Student: Which surface of the target does this minibinder cover? The target is a structural protein from Alphalipothrixvirus SFV1, possibly just one domain of it.

Target sequence: MSLSNYTIYLLKKYLDVEVKGNAINIYNFKRLSVEDLNGYVVITAFFEWGLIRKHYEKLIFIISNQNVTLDIHGMTLRFKGSVNIYSYGDYVTFVIYVYE

Starting binder, 92 residues: MKKIRSLMKQAGVKPSDIRKFFRAINFALMKAKEIKAEKSPKKRKELQKELRNMLEDAVIFLGIVASGNPKLAAEARAEMKKFMKETMKSVN

Modelled complex:
């Protein structure tokens, strides 16, 4: 199963997002920060966009086992699932499965 | 926006810069949709300022990336200014 429509709406509101099934491409990707905090993993994706004036955004995933907390612009969403992350220079792909 | 893409190609603008430009335009159009749906006057005004800034930056960007061909750069900028005027009118 894929992310909820509300989650996709929030992503598209703040970021340049392309959705292809369970794969979500987000452009203007700058870097990925991963912290292993003994029992959970915090992954932060940083984005910088703008042709001249620059704007900054980030996504934060907090993952403990199958429990995922996603922060989008300060709004927190929670689901059970998996997140796989692949970076390709100027964009990042999140492959997300939501379990029932 | 097909005319601007053609002018950028004729001016020798790198394909990566053309893609970057059109990704930014696509994002700006998504902001325009957000403005049309926004009911708060304060939030709407903020979004309109953001959109104007994004489009103004696109005009500047065209001058930079097509600087090797000043005539074509000027034509592309003029087309982008026309697009910006129409877009800002549509969300007024």

Tutor: Binder helices 2 and 3 cover the target's W49 and the loop after it, including L51, I52 and R53, plus a neighboring stretch from K13 to D16. All structures and binding effects here are computed, and none has been tested experimentally.

Student: For the first round, can I order I to E at position 60 without worrying about losing binding?

Tutor: Yes, predicted binding holds steady. On helix 3, glutamate rests against the target's I52 as isoleucine does, probably using the carbons below its charged tip. With no gain, the parent sequence, our best so far, stays unchanged.

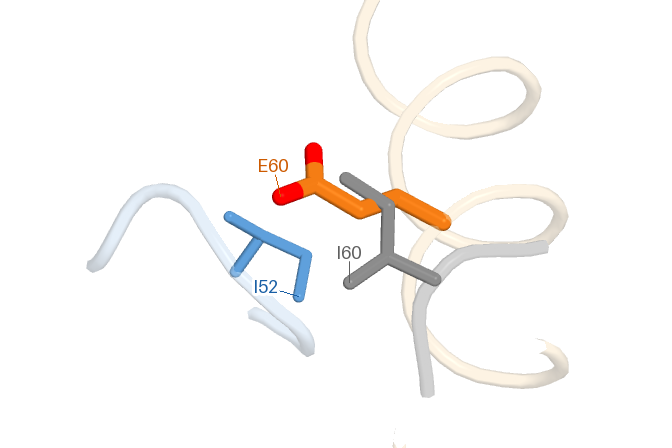
I to E at position 60 beside target I52, with the old side chain gray, the new one orange and target residues blue. Dashes in these pictures mark polar contacts in a single prediction; the description keeps to bonds found in a majority of the models.

Student: What happens to binding if we go with N to H at position 26, F to Y at 27 and D to Y at 57?

Tutor: It is predicted to get much weaker, with no reliable bound structure. In the parent sequence, N26 makes no lasting contact, F27 lies against target Y14, L15, D16 and W49, and D57 engages target R53 through a salt bridge and a backbone hydrogen bond. Disturbing either contact site could be costly, but this round cannot separate the mutations.

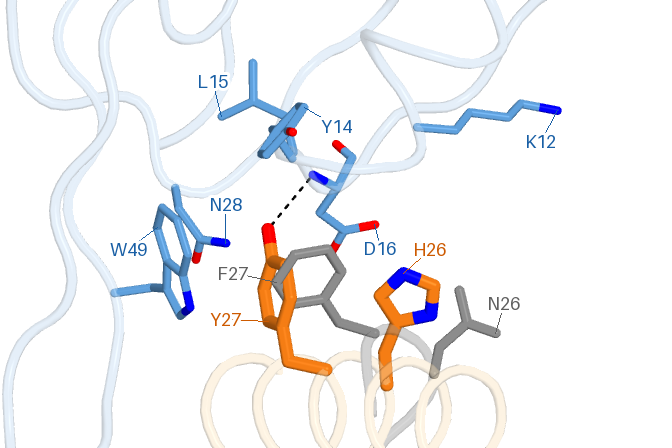
F to Y at position 27 and N to H at 26, with target Y14, L15, D16 and W49.

Student: Does N to E at position 53, with F to A at 61, reduce affinity?

Tutor: No, modeled affinity stays about the same. Binder E53 trades a hydrogen bond to target R53 for a salt bridge, and the small A61 still reaches target L51. Binder F21 also settles against L51 as K20 leaves it.

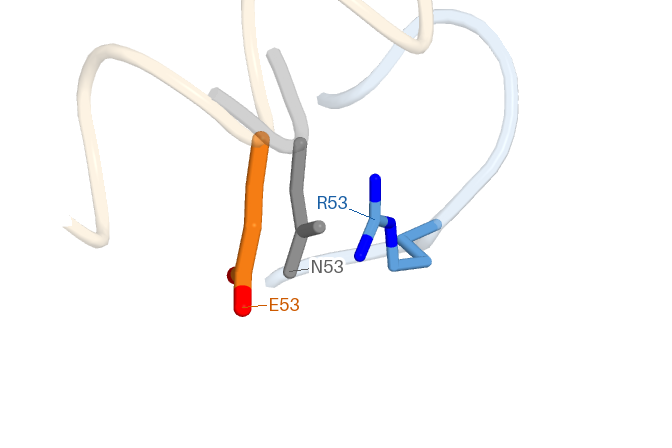
N to E at position 53, with target R53.

Student: I only have budget for improvements. Does K to R at position 20, with I to D at 60 and F to A at 61, qualify?

Tutor: It doesn't; predicted binding falls sharply, and the binder has no dependable placement. The original side chains cover target L51 and I52. Shortening both 60 and 61 may leave too little nonpolar surface there, though the arginine could also contribute.

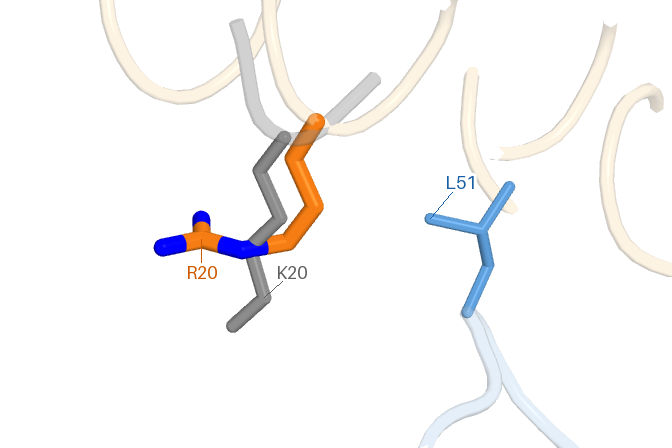
K to R at position 20, with target L51.

Student: Up, down, or flat: binding after E to Q at position 56 and F to L at 61?

Tutor: Far down, in the prediction. Glutamine cannot keep E56's salt bridge to target R53, and leucine replaces the ring lying on target L51. No trustworthy complex emerges to show which matters, and alanine's earlier tolerance at 61 argues against size alone.

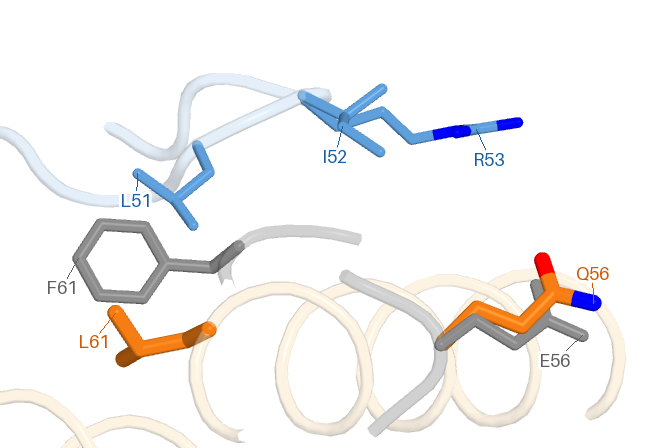
F to L at position 61 and E to Q at 56, with target L51, I52 and R53.

Student: Can I safely order F to Y at position 21?

Tutor: Yes, binding is expected to hold. Either ring on helix 2 only grazes target L51, so the added hydroxyl seems to have little to act on.

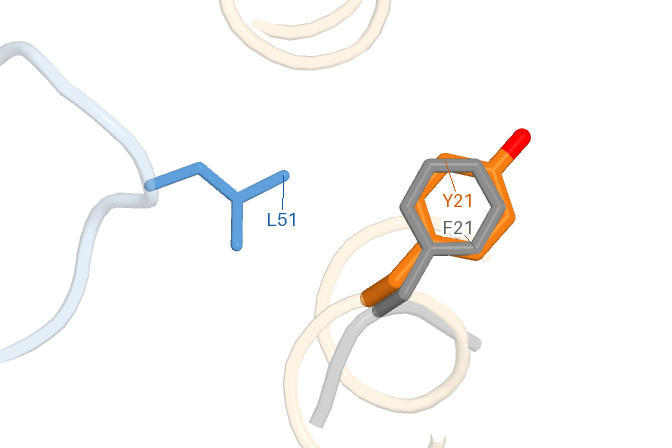
F to Y at position 21, with target L51.

Student: What happens with R to V at position 23 and I to K at 60?

Tutor: Nothing really; computed binding is roughly unchanged. Valine touches target D16 but gives up arginine's salt bridge to it and the contact with target Y27. Binder R19 pairs with D16 instead, perhaps compensating. Binder K60 still lies against target I52, although its positive charge sits near target R53.

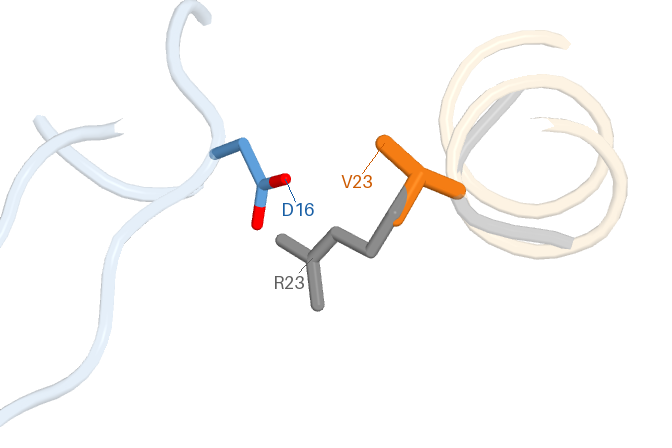
R to V at position 23 beside target D16, with the old binder overlaid on the new pose.

Student: Does F to L at position 27 reduce affinity?

Tutor: No, predicted affinity is about level. Leucine loses target Y14 but keeps L15, D16 and W49, suggesting that a smaller nonpolar side chain can serve here. The parent sequence is still the starting design.

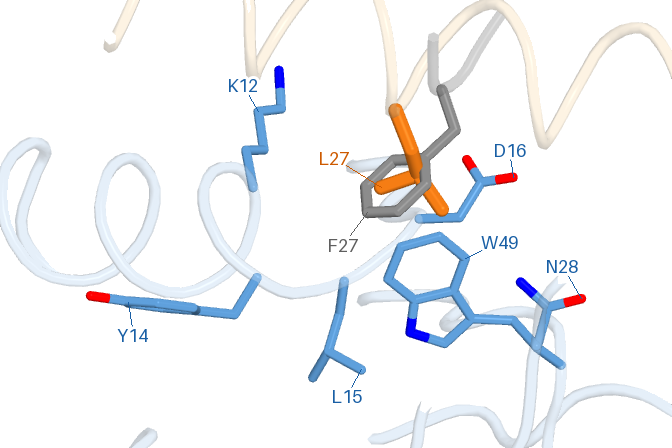
F to L at position 27, with target Y14, L15, D16 and W49.

Student: Does K to E at position 43 earn a place in my budget?

Tutor: It does; predicted binding goes up, and E43 joins the parent sequence. Neither residue at this helix 3 position makes a lasting target contact in this round, so direct contacts don't explain the gain. A negative charge may simply suit the nearby target K13 better.

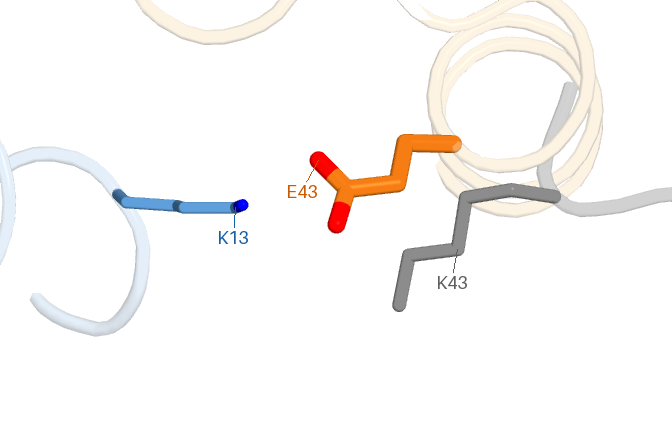
K to E at position 43, with target K13.

Student: Up, down, or flat after E to K at position 75?

Tutor: Flat, as modeled. This position is on helix 4, away from the target, and neither charge finds a partner there.

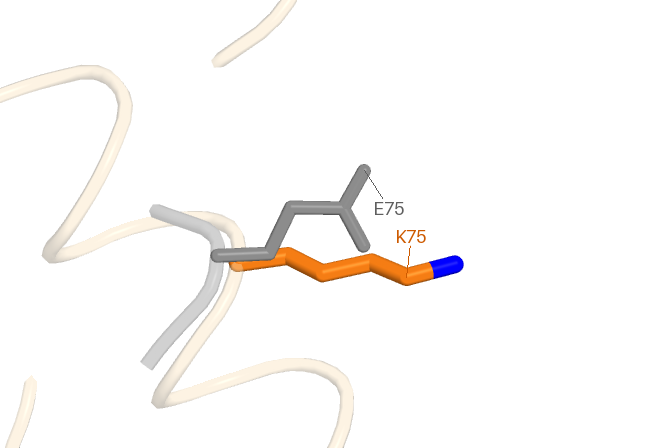
E to K at position 75, with no target residue close enough to draw.

Student: Can I order A to I at position 58 with I to S at 60 without losing binding?

Tutor: No, expect a large drop, with no convincing bound arrangement. In the parent sequence, A58 brushes target L51 and I60 leans on target I52. A branched residue at 58 might crowd the interface, while serine offers little nonpolar surface, but neither mutation is tested alone.

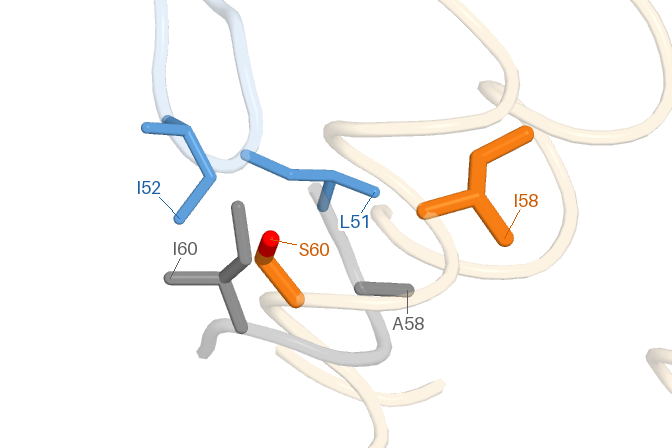
I to S at position 60 and A to I at 58, with target L51 and I52.

Student: What happens if we go with A to F at position 24 and I to V at 64?

Tutor: Predicted binding improves, and both mutations enter the parent sequence. On helix 2, alanine reaches only target L51, whereas phenylalanine spreads across W49, G50 and L51. Binder position 64 loses its faint touch on target I52. The ring is a plausible source of the gain, since glycine leaves room for a flat group against the backbone, but its effect isn't isolated. The gain comes despite binder E56 losing its salt bridge to target R53.

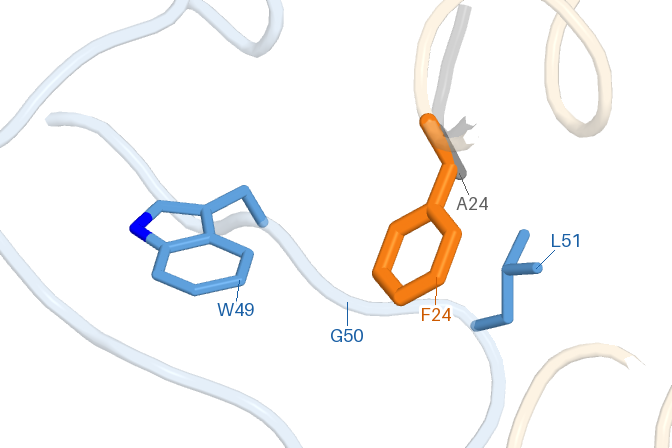
A to F at position 24, with target W49, G50 and L51.

Student: Does combining E to M at position 34, N to E at 53 and I to E at 60 reduce affinity?

Tutor: No, it raises predicted affinity, and all three carry forward. Binder E34 only skims target Y9, while methionine lies along Y9, K12 and K13, whose ring and lysine stems offer nonpolar surface. Binder E53 forms a salt bridge with target R53 as D57 loses its own, and E60 keeps the contact with target I52. The mutations at 53 and 60 each appear in earlier flat rounds, which hints at methionine without proving it.

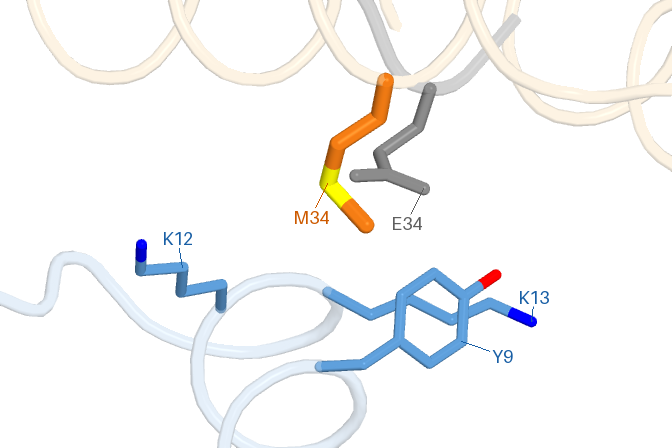
E to M at position 34, with target Y9, K12 and K13.

Student: Is R to Y at position 23, with F to L at 27 and D to N at 57, worth my budget?

Tutor: It isn't; computed binding drops steeply, leaving the binder's placement uncertain. Tyrosine cannot keep R23's salt bridge to target D16, and neutral asparagine may be a poorer partner than D57 for the backbone of target I52 and R53. Leucine at 27 is tolerated alone in an earlier parent sequence, so the other mutations are likelier suspects.

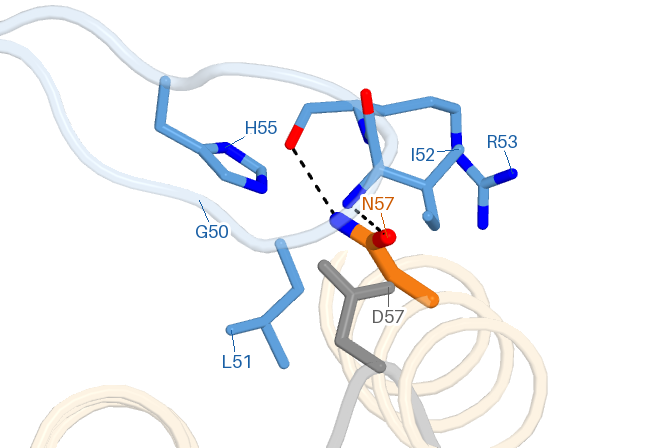
D to N at position 57, with target L51, I52 and R53.

Student: Up, down, or flat for D to Y at position 57 alone?

Tutor: Down by a lot, the prediction says. Tyrosine still touches target I52 and R53 but loses the hydrogen bonds to their backbone. That suggests the loop needs a well-placed acceptor such as a carboxylate, and bulk is no substitute.

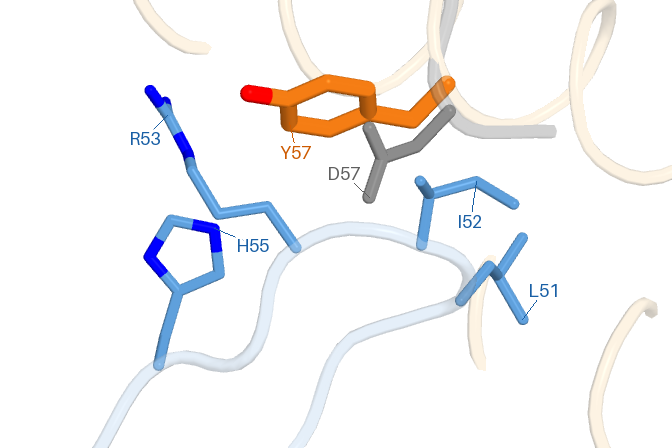
D to Y at position 57, with target L51, I52 and R53.

Student: Can I order E to M at position 60 without worry?

Tutor: Yes, modeled binding holds steady. Methionine takes over the contact with target I52, and binder E56 regains its salt bridge to target R53, without a net benefit. The parent sequence keeps E60.

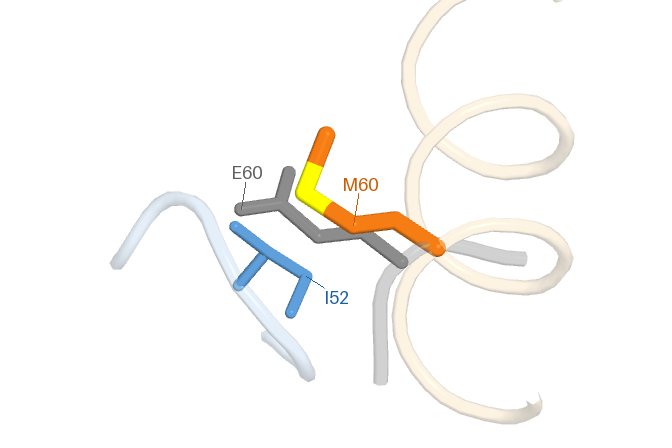
E to M at position 60, with target I52.

Student: What happens with D to E at position 57 and E to D at 60?

Tutor: Very little, by the prediction. Binder E57 keeps the backbone hydrogen bonds to target I52 and R53 and extends them to L51, while the shorter D60 hardly reaches I52. A gain and a loss may cancel, and neither mutation is kept.

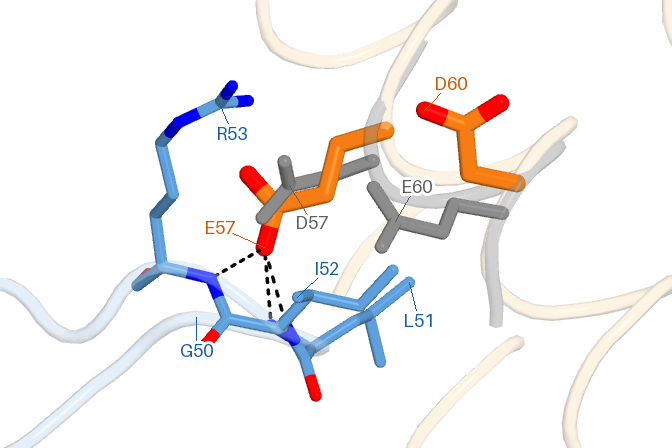
D to E at position 57 and E to D at 60, with target G50, L51, I52 and R53.

Student: Does M to Y at position 34 reduce affinity?

Tutor: Yes, predicted affinity falls greatly. Tyrosine keeps target Y9 and K12 but loses K13, and binder M54 comes off target W49. New polar contacts, including binder E38 with target K13, don't rescue it. The rigid ring may fit less well than flexible methionine and shift the binder.

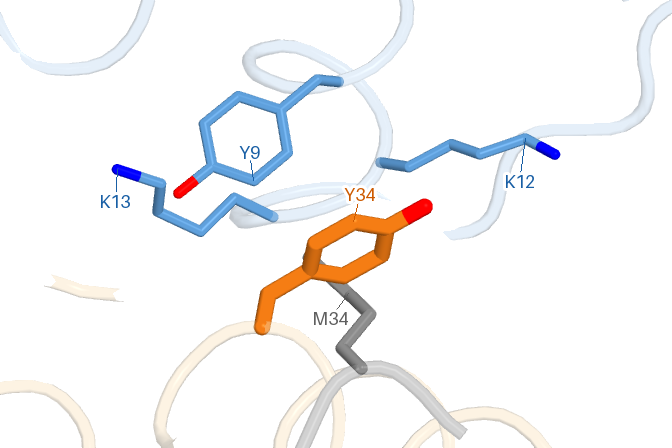
M to Y at position 34, with target Y9, K12 and K13.

Student: Does K to H at position 20, with F to Y at 24 and M to R at 34, qualify for my budget?

Tutor: It doesn't; expected binding goes down. Binder H20 still touches target L51, and Y24 covers the same residues as F24. Binder R34 loses target K12 and brings positive charge to a lysine-rich patch. That could explain the decline, though the other mutations may share in it.

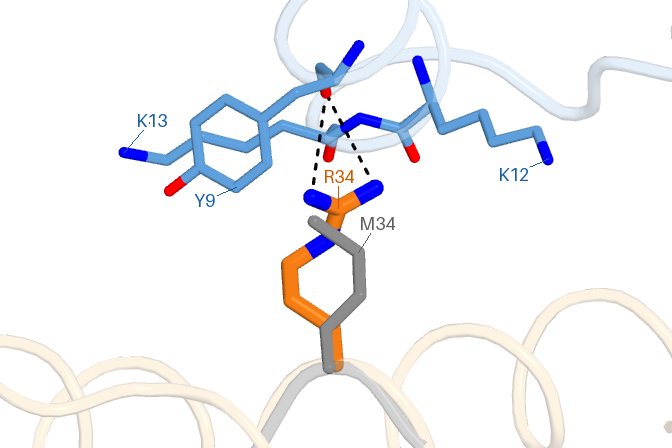
M to R at position 34, with target Y9, K12 and K13.

Student: Which design comes out best overall?

Tutor: The one carrying A to F at position 24, E to M at 34, K to E at 43, N to E at 53, I to E at 60 and I to V at 64. Its predicted binding is far better than the starting design's, and its interface is modeled with confidence.

Final sequence: MKKIRSLMKQAGVKPSDIRKFFRFINFALMKAKMIKAEKSPKERKELQKELREMLEDAVEFLGVVASGNPKLAAEARAEMKKFMKETMKSVN

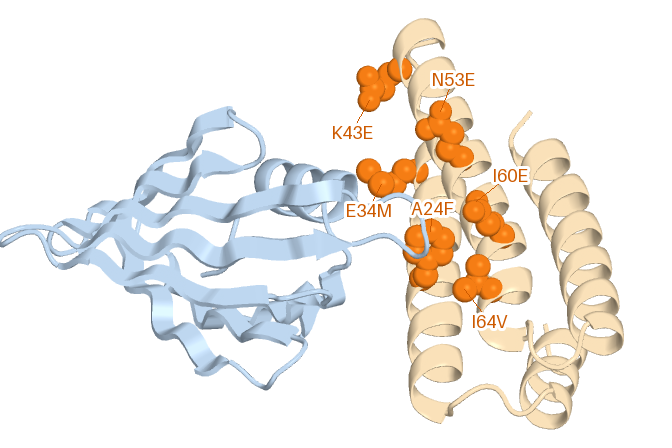
The final complex, with the target pale blue, the binder pale orange and side chains that differ from the start as orange spheres.

Student: So what does this target want from a binder?

Tutor: The predictions favor nonpolar cover over target W49, L51 and I52, supplied by binder F24, F27, M54 and F61, with leucine also acceptable at 27. They favor a carboxylate at binder position 57 to hydrogen-bond with the target loop's backbone, and flexible, nonpolar methionine at 34 along target Y9, K12 and K13.

Around these, the final model pairs opposite charges: binder R23 with target D16, binder E43 with target K13, and binder E53 with target R53. Binder position 60 is permissive, with isoleucine, glutamate, lysine and methionine all reaching target I52.

The predictions argue most clearly against tyrosine at binder position 34 or 57. Arginine at 34, asparagine at 57 and isoleucine at 58 with serine at 60 also deserve caution, although that evidence comes only from combined mutations.